Interviewer: The target is Group-specific protein, from Bacillus.

Target sequence: MFNHSLFRDSKPLLQEIDRKMSIMESILLLHSTSGYVDTKEVYKVHQILLEMSNLLLILEQEPTMASLAKELNLQLQTIQEQYNKIIGIS

Starting minibinder sequence: SRGREDYERFKQLIRRKQFAKALGEEEDPEEDEEAKEIYRRLRRKVLERVPDHPTVQRKLKSPGEPQEILLSILVELENEDPEALVAVLRD

Backbone model:
């Protein structure tokens, strides 16, 4: 049983996921095209990845969002693996 | 590469379309047109370069929106067979 308050609660969640995902995608694309990596920000990047994982777990609890959350979790796994490779963590 | 940039932009555009749909909001018509253009280019590359890949064969039979199906193919290739994704995106 769904109601409109769940949609309104989900909007800032989706906006924050989009913002963090876009940051990571930009970092990976920059490295892919130029080799640039900012090693001084590794801790902040790991915080972004952890926060995204928590946001996706929350999103997955919404029944109407579960399929979307699973797709985004696959993308997050790829991003995490690629970033770890860049900074030398297997 | 132009293919990698197309893939990254496609992910962003489809994500935003899915978010708008989930929120009951209107899609951005400029972004919708851009996604259609990228979809045509990426779909052609997938069908020309990796048509027999098990992921492609399986997911092309799936019901659903064509753009989301294509994105699902590319994401799974990236995760499970990145060399195949490189072959798709190479210029």
């Amino acid at each position: 049983m769904f109601n409109h308050s769940l949609f309104r609660d989900s909007k800032p969640l989706l906006q924050e996921i989009d913002r963090k995902m876009s940051i990571m995608e930009s970092i990976l694309l920059l490295h892919s095209t130029s080799g640039y990596v900012d090693t001084k920000e590794v801790y902040k990047v790991h915080q972004i990845l952890l926060e995204m994982s928590n946001l996706l777990l929350i999103l997955e609890q919404e029944p109407t969002m579960a399929s979307l959350a699973k797709e985004l979790n696959l993308q997050l796994q790829t991003i995490q693996e690629q970033y770890n490779k860049i900074i030398g963590i297997s | 590469s132009r293919g990698r940039e197309d893939y990254e932009r496609f992910k962003q555009l489809i994500r935003r379309k899915q978010f708008a749909k989930a929120l009951g909001e209107e899609e951005d018509p400029e972004e919708d047109e851009e996604a259609k253009e990228i979809y045509r280019r990426l779909r052609r590359k997938v069908l020309e370069r990796v048509p027999d890949h098990p992921t492609v064969q399986r997911k092309l039979k799936s019901p659903g929106e064509p753009q989301e199906i294509l994105l699902s193919i590319l994401v799974e290739l990236e995760n499970e067979d990145p060399e195949a994704l490189v072959a798709v995106l190479r210029d």

Designer: Every structure and binding effect described here is predicted by computation, not measured.

Interviewer: The first trial changes the binder's lysine 11 to asparagine, in helix 1. How does it fare?

Designer: It scores far below the starting sequence, which remains the working design. The binder's Lys11 only grazes the target's Glu25, yet with asparagine there is no reliable docked arrangement. Losing a positive charge near that acid may matter, as may asparagine's poor fit in helices.

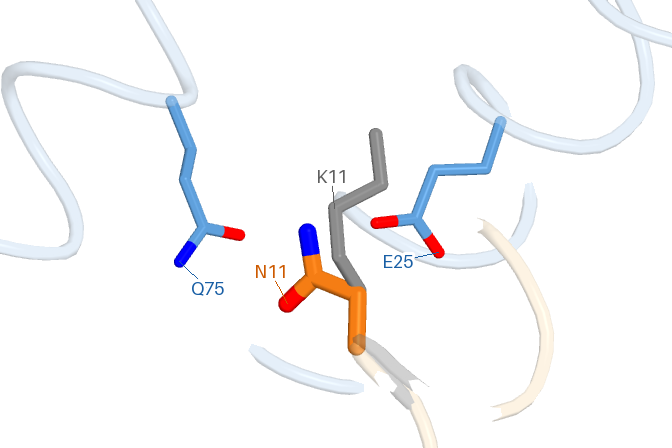
Lysine 11 to asparagine is laid onto the earlier pose near target Glu25 and Gln75, with the old side chain gray, the new one orange and target residues blue. The close-ups each come from a single predicted structure, whose polar contacts are dashed; the text goes by what most predictions agree on, which may be fewer bonds.

Interviewer: What about arginine 15 to glutamate, in the same helix?

Designer: The calculation disfavors it. Arg15 forms salt bridges with the target's Asp18 and Glu25, hydrogen bonds to its Ser22 and lies against its Met21 and Leu72. With glutamate the binder docks differently, putting this position against target Leu30, Ser34 and Tyr36, close to the like charge of Glu41. The original acidic site probably repels the reversed charge.

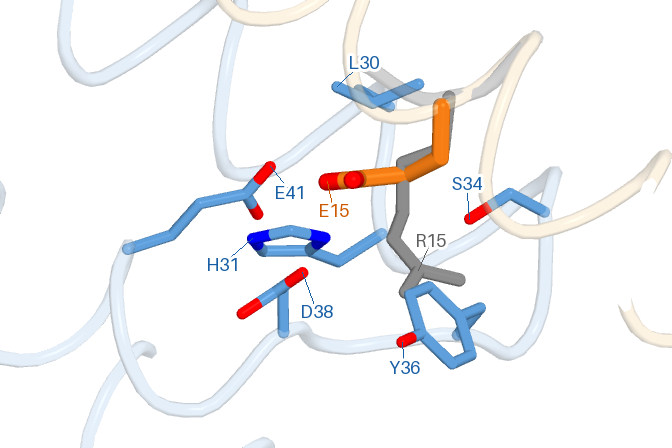
Arginine 15 to glutamate is shown with the old binder laid onto the new pose, near target Leu30, Ser34, Tyr36 and Glu41.

Interviewer: And leucine 23 to phenylalanine, farther along helix 1?

Designer: That edit is predicted to be very harmful. Leu23 nestles against the target's Ser10, Lys11 and Leu14, whereas the phenylalanine variant cannot be placed with confidence. Both side chains are hydrophobic, so the ring's size or shape may be the difficulty.

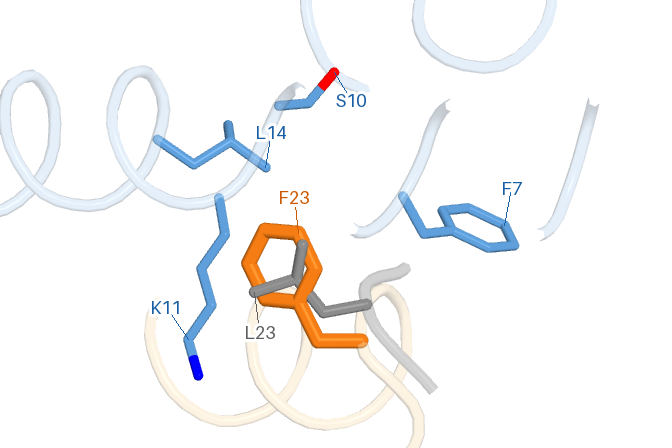
Leucine 23 to phenylalanine is shown beside target Phe7, Ser10, Lys11 and Leu14.

Interviewer: How does the binder's lysine 11 to tyrosine compare with the working design?

Designer: It scores far below. Lysine's glancing contact with target Glu25 again gives way to an uncertain complex. Tyrosine and asparagine differ greatly, which suggests that the loss of lysine's charge or flexibility matters, though so slight a contact cannot establish that.

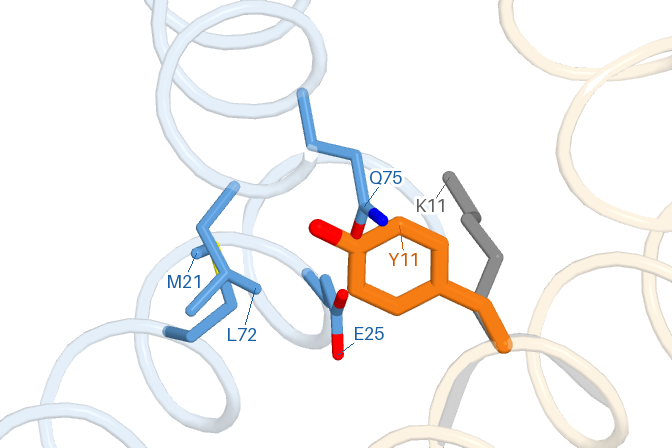
Lysine 11 to tyrosine is laid onto the earlier pose near target Met21, Glu25, Leu72 and Gln75.

Interviewer: What happens with phenylalanine 19 to asparagine, also in helix 1?

Designer: It is strongly disfavored. Phe19 sits among the target's Leu14, Leu68 and Leu72 and touches its Asp18. With asparagine, no dependable binding mode emerges. A small polar amide presumably cannot cover that leucine patch as the ring does.

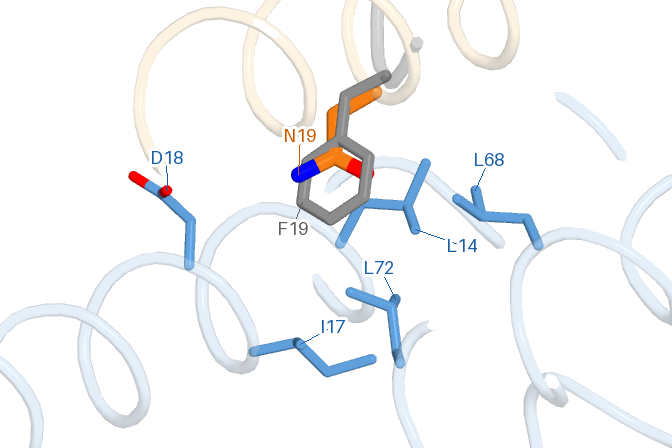
Phenylalanine 19 to asparagine is laid onto the earlier pose among target Leu14, Ile17, Asp18, Leu68 and Leu72.

Interviewer: Suppose the edit is leucine 23 to valine.

Designer: That scores below the working design. The binder adopts another pose, with Val23 against the target's Ile27 and Lys44, away from leucine's site at Ser10, Lys11 and Leu14. Valine is shorter and less comfortable in a helix, and either property might undermine the original fit.

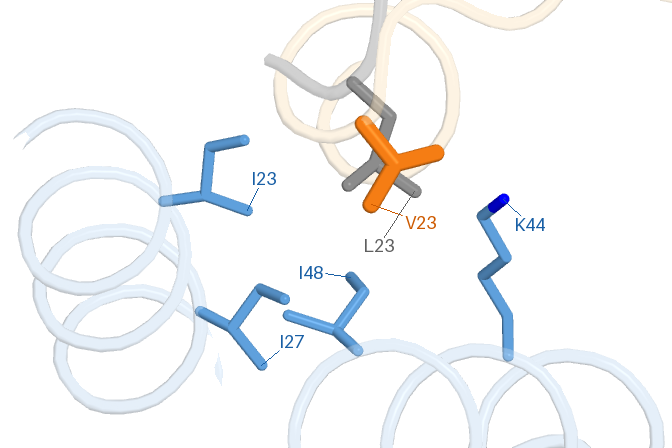
Leucine 23 to valine is shown with the old binder laid onto the new pose, near target Ile23, Ile27, Lys44 and Ile48.

Interviewer: And leucine 23 to methionine?

Designer: It is predicted to be harmful. Leucine has a defined seat beside target Leu14, but the methionine variant's placement is doubtful. Methionine is similar in size and also nonpolar, so I infer that leucine's compact, branched shape counts.

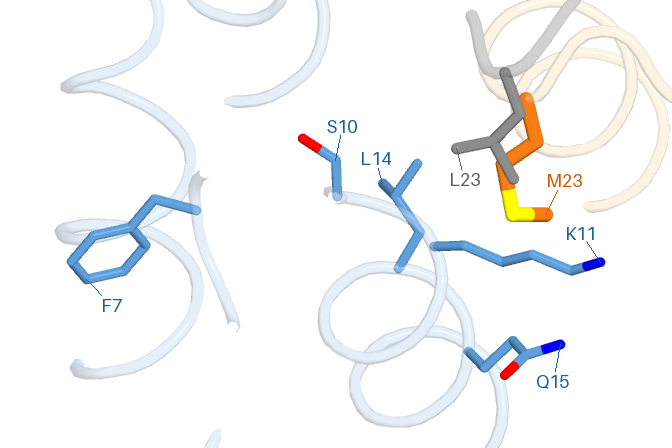
Leucine 23 to methionine is shown beside target Phe7, Ser10, Lys11, Leu14 and Gln15.

Interviewer: What does leucine 23 to proline do?

Designer: The calculation heavily disfavors it, so the working design is still the starting sequence. No trustworthy arrangement replaces leucine's contacts. Proline lacks both leucine's reach and a backbone hydrogen bond donor, so it probably distorts this part of helix 1 as well.

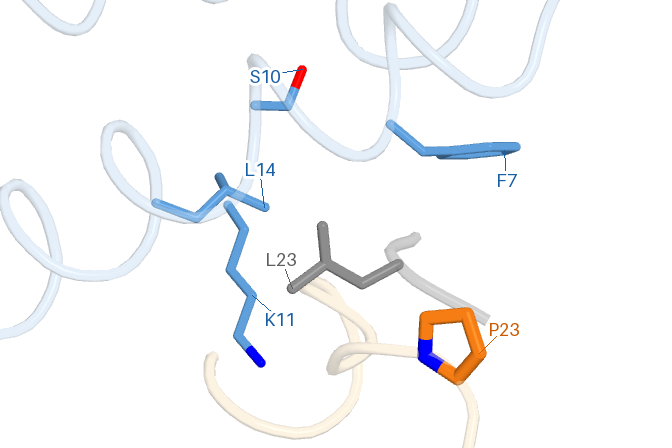
Leucine 23 to proline is laid onto the earlier pose near target Phe7, Ser10, Lys11 and Leu14.

Interviewer: In helix 5, how does valine 86 to alanine fare?

Designer: It scores above the working design and is carried forward. Neither side chain touches the target consistently in this comparison, and elsewhere the binder's Gln18 loses its hydrogen bond to target Glu71. The contacts don't explain the gain.

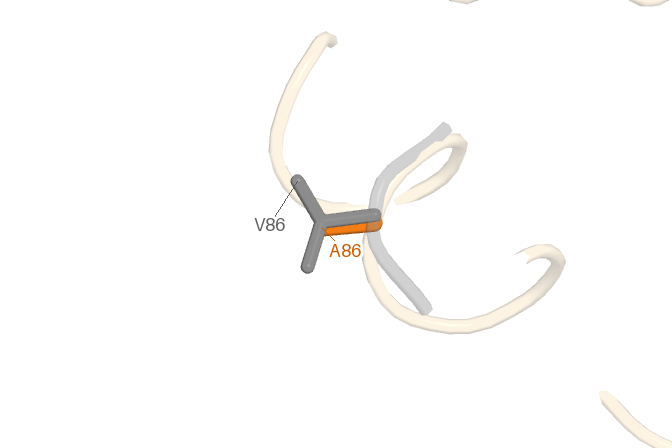
Valine 86 to alanine is shown with no target residue near enough to draw.

Interviewer: What about arginine 4 to glutamine, early in helix 1?

Designer: That is predicted to be very harmful, and Arg4 stays. Arginine only brushes the target's Leu29, Ser32 and Gln82, while glutamine makes no lasting contact. Such light touches don't account for so large a drop.

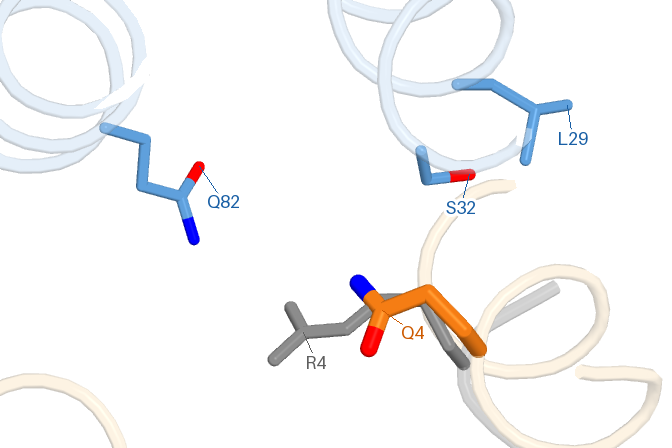
Arginine 4 to glutamine is shown near target Leu29, Ser32 and Gln82.

Interviewer: And glutamate 78 to glutamine, in helix 4?

Designer: The calculation strongly favors it, and it joins Ala86 in the working design. Both side chains rest on the target's Thr78, while the binder's Gln18 regains its hydrogen bond to target Glu71. Glutamine keeps the shape and removes the charge, so a plausible reading is that a neutral amide is easier to shield from water at this spot.

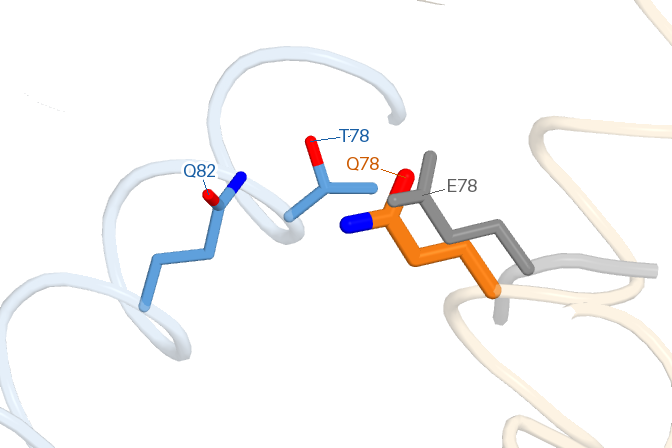
Glutamate 78 to glutamine is shown beside target Thr78 and Gln82.

Interviewer: How does phenylalanine 19 to tyrosine turn out?

Designer: It scores about level with the working design, which keeps Phe19. Tyrosine retains contact with the target's Leu14, Asp18, Leu68 and Leu72 and adds a hydrogen bond to Asp18, but lacks the contact phenylalanine now has with Ile17. The pose shifts: binder Tyr7 meets target Leu29 in place of binder Glu5, and binder Glu8 bonds to target Ser26. Meanwhile, binder Arg15 loses its bond to target Ser22, and binder Gln18 leaves target Leu68. These gains and losses may cancel.

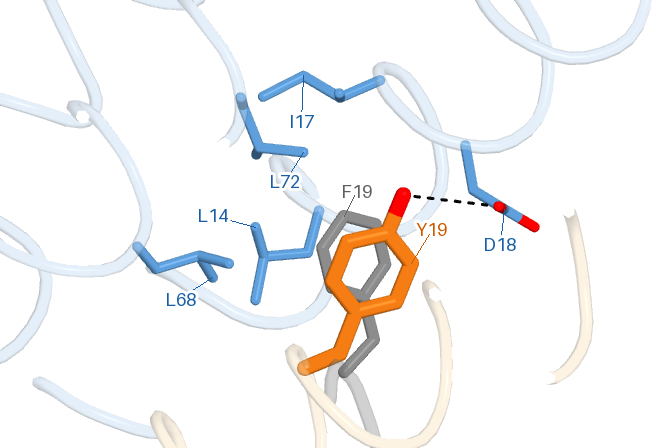
Phenylalanine 19 to tyrosine is shown among target Leu14, Ile17, Asp18, Leu68 and Leu72.

Interviewer: What comes of glutamate 8 to leucine, in helix 1?

Designer: It is predicted to be helpful and enters the working design. Glu8 touches the target's Leu29, whereas Leu8 lies across its Glu25, Ser26 and Leu29. A nonpolar side chain probably suits that leucine better and avoids putting an acid near Glu25. The pose shifts too, bringing binder Tyr7 against target Leu29, binder Lys11 against target Glu25, and binder Gln12 into a hydrogen bond with target Asp18. In exchange, the binder's Glu5, Arg15 and Gln18 draw away from the target's Leu29, Leu72 and Leu68, respectively.

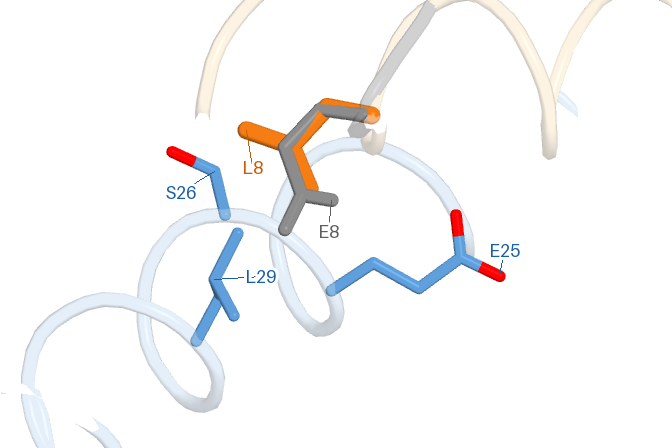
Glutamate 8 to leucine is shown with the old binder laid onto the new pose, near target Glu25, Ser26 and Leu29.

Interviewer: And asparagine 79 to glutamate, in helix 4?

Designer: The calculation has no real preference, so Asn79 stays. Asparagine hydrogen bonds to target Gln82 and makes a backbone hydrogen bond with target Lys85, while glutamate leans on target Thr78. Those bonds appear replaceable, and the apparent cost of an acid at binder position 78 doesn't extend next door.

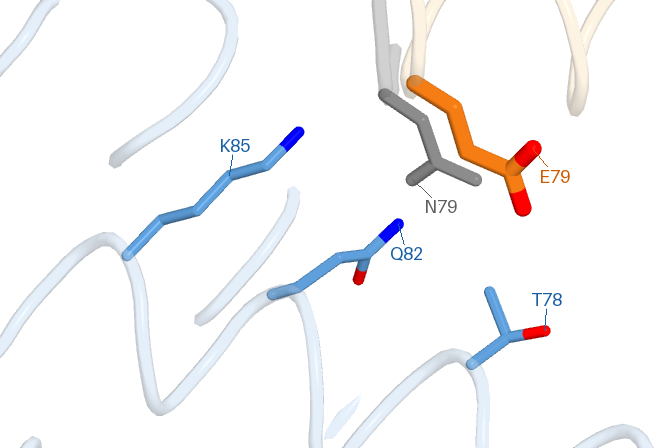
Asparagine 79 to glutamate is shown near target Thr78, Gln82 and Lys85.

Interviewer: What about glutamine 18 to leucine, in helix 1?

Designer: It is predicted to be harmless, but brings no clear gain and isn't kept. Either side chain only skims the target's Leu68, Glu71 and Gln75. In this pose, the position seems too peripheral for polarity to matter much.

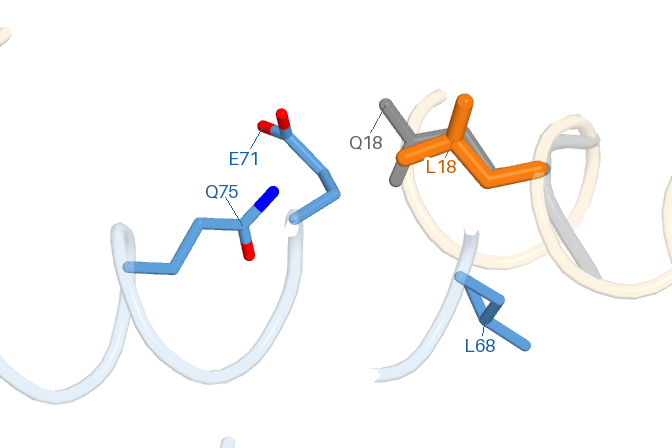
Glutamine 18 to leucine is shown near target Leu68, Glu71 and Gln75.

Interviewer: How does tyrosine 7 to isoleucine do, in the same helix?

Designer: It scores about the same, and the working design retains Tyr7. Both residues press against target Leu29, suggesting that either hydrophobic surface serves. The binder's Arg4 and Gln78 pick up contacts with target Leu30 and Leu29, respectively, while its Ala86 and Leu89 lose theirs with target Thr33 and Leu29.

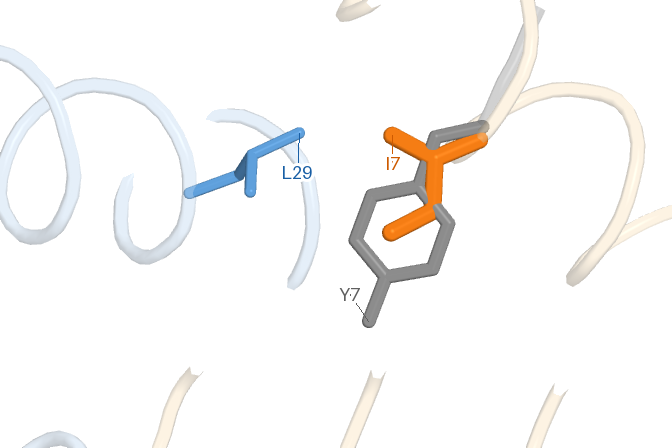
Tyrosine 7 to isoleucine is shown beside target Leu29.

Interviewer: And arginine 4 to histidine?

Designer: It is neither favored nor disfavored, so Arg4 remains. Arginine now rests against target Leu29. Histidine does too, and also touches and hydrogen bonds to target Thr33. Since histidine is usually neutral, keeping contact may matter more than keeping charge, although the glutamine trial involves an earlier working design.

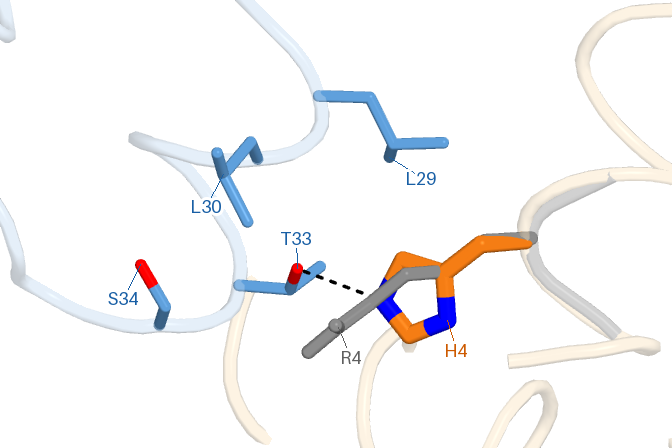
Arginine 4 to histidine is shown near target Leu29, Leu30, Thr33 and Ser34.

Interviewer: Which design ranks best overall?

Designer: The one combining valine 86 to alanine, glutamate 78 to glutamine and glutamate 8 to leucine. It scores far above the start, and its interface is predicted with confidence.

Its sequence: SRGREDYLRFKQLIRRKQFAKALGEEEDPEEDEEAKEIYRRLRRKVLERVPDHPTVQRKLKSPGEPQEILLSILVELQNEDPEALAAVLRD

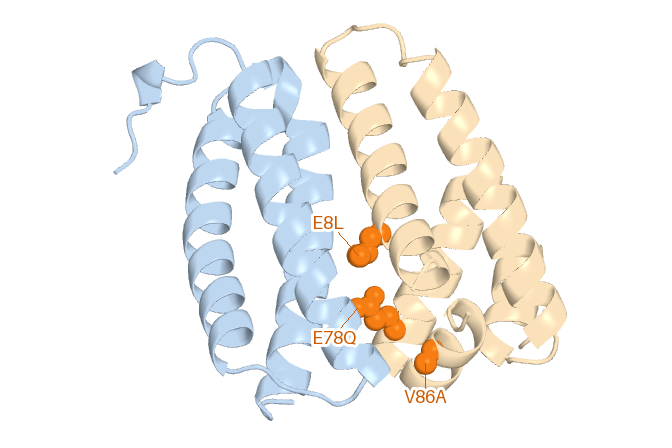
The whole complex shows the target in pale blue and the binder in pale orange, with the edited side chains Leu8, Gln78 and Ala86 as orange spheres.

Interviewer: What does this target want from a binder?

Designer: The predictions favor a helix 1 that matches both acidic and hydrophobic patches. Binder Arg15 bridges the target's Asp18 and Glu25, supported by binder Lys11, Gln12 and Arg16. To one side, an aromatic ring at binder position 19 covers the target's Leu14, Leu68 and Leu72, and position 23 prefers leucine to every alternative tried. To the other, binder Leu8 and a tyrosine or isoleucine at position 7 meet target Leu29, alongside arginine or histidine at position 4.

Beyond that helix, they favor neutral Gln78 on the binder, which hydrogen bonds to target Gln82 in the best design, and small Ala86, which ends up against target Thr33. Binder positions 18 and 79 tolerate the edits tried.

On the binder, the predictions argue against glutamate at positions 8, 15 and 78, asparagine or tyrosine at 11, glutamine at 4, and a small polar residue such as asparagine at 19. At position 23, they favor leucine's particular shape over hydrophobicity alone.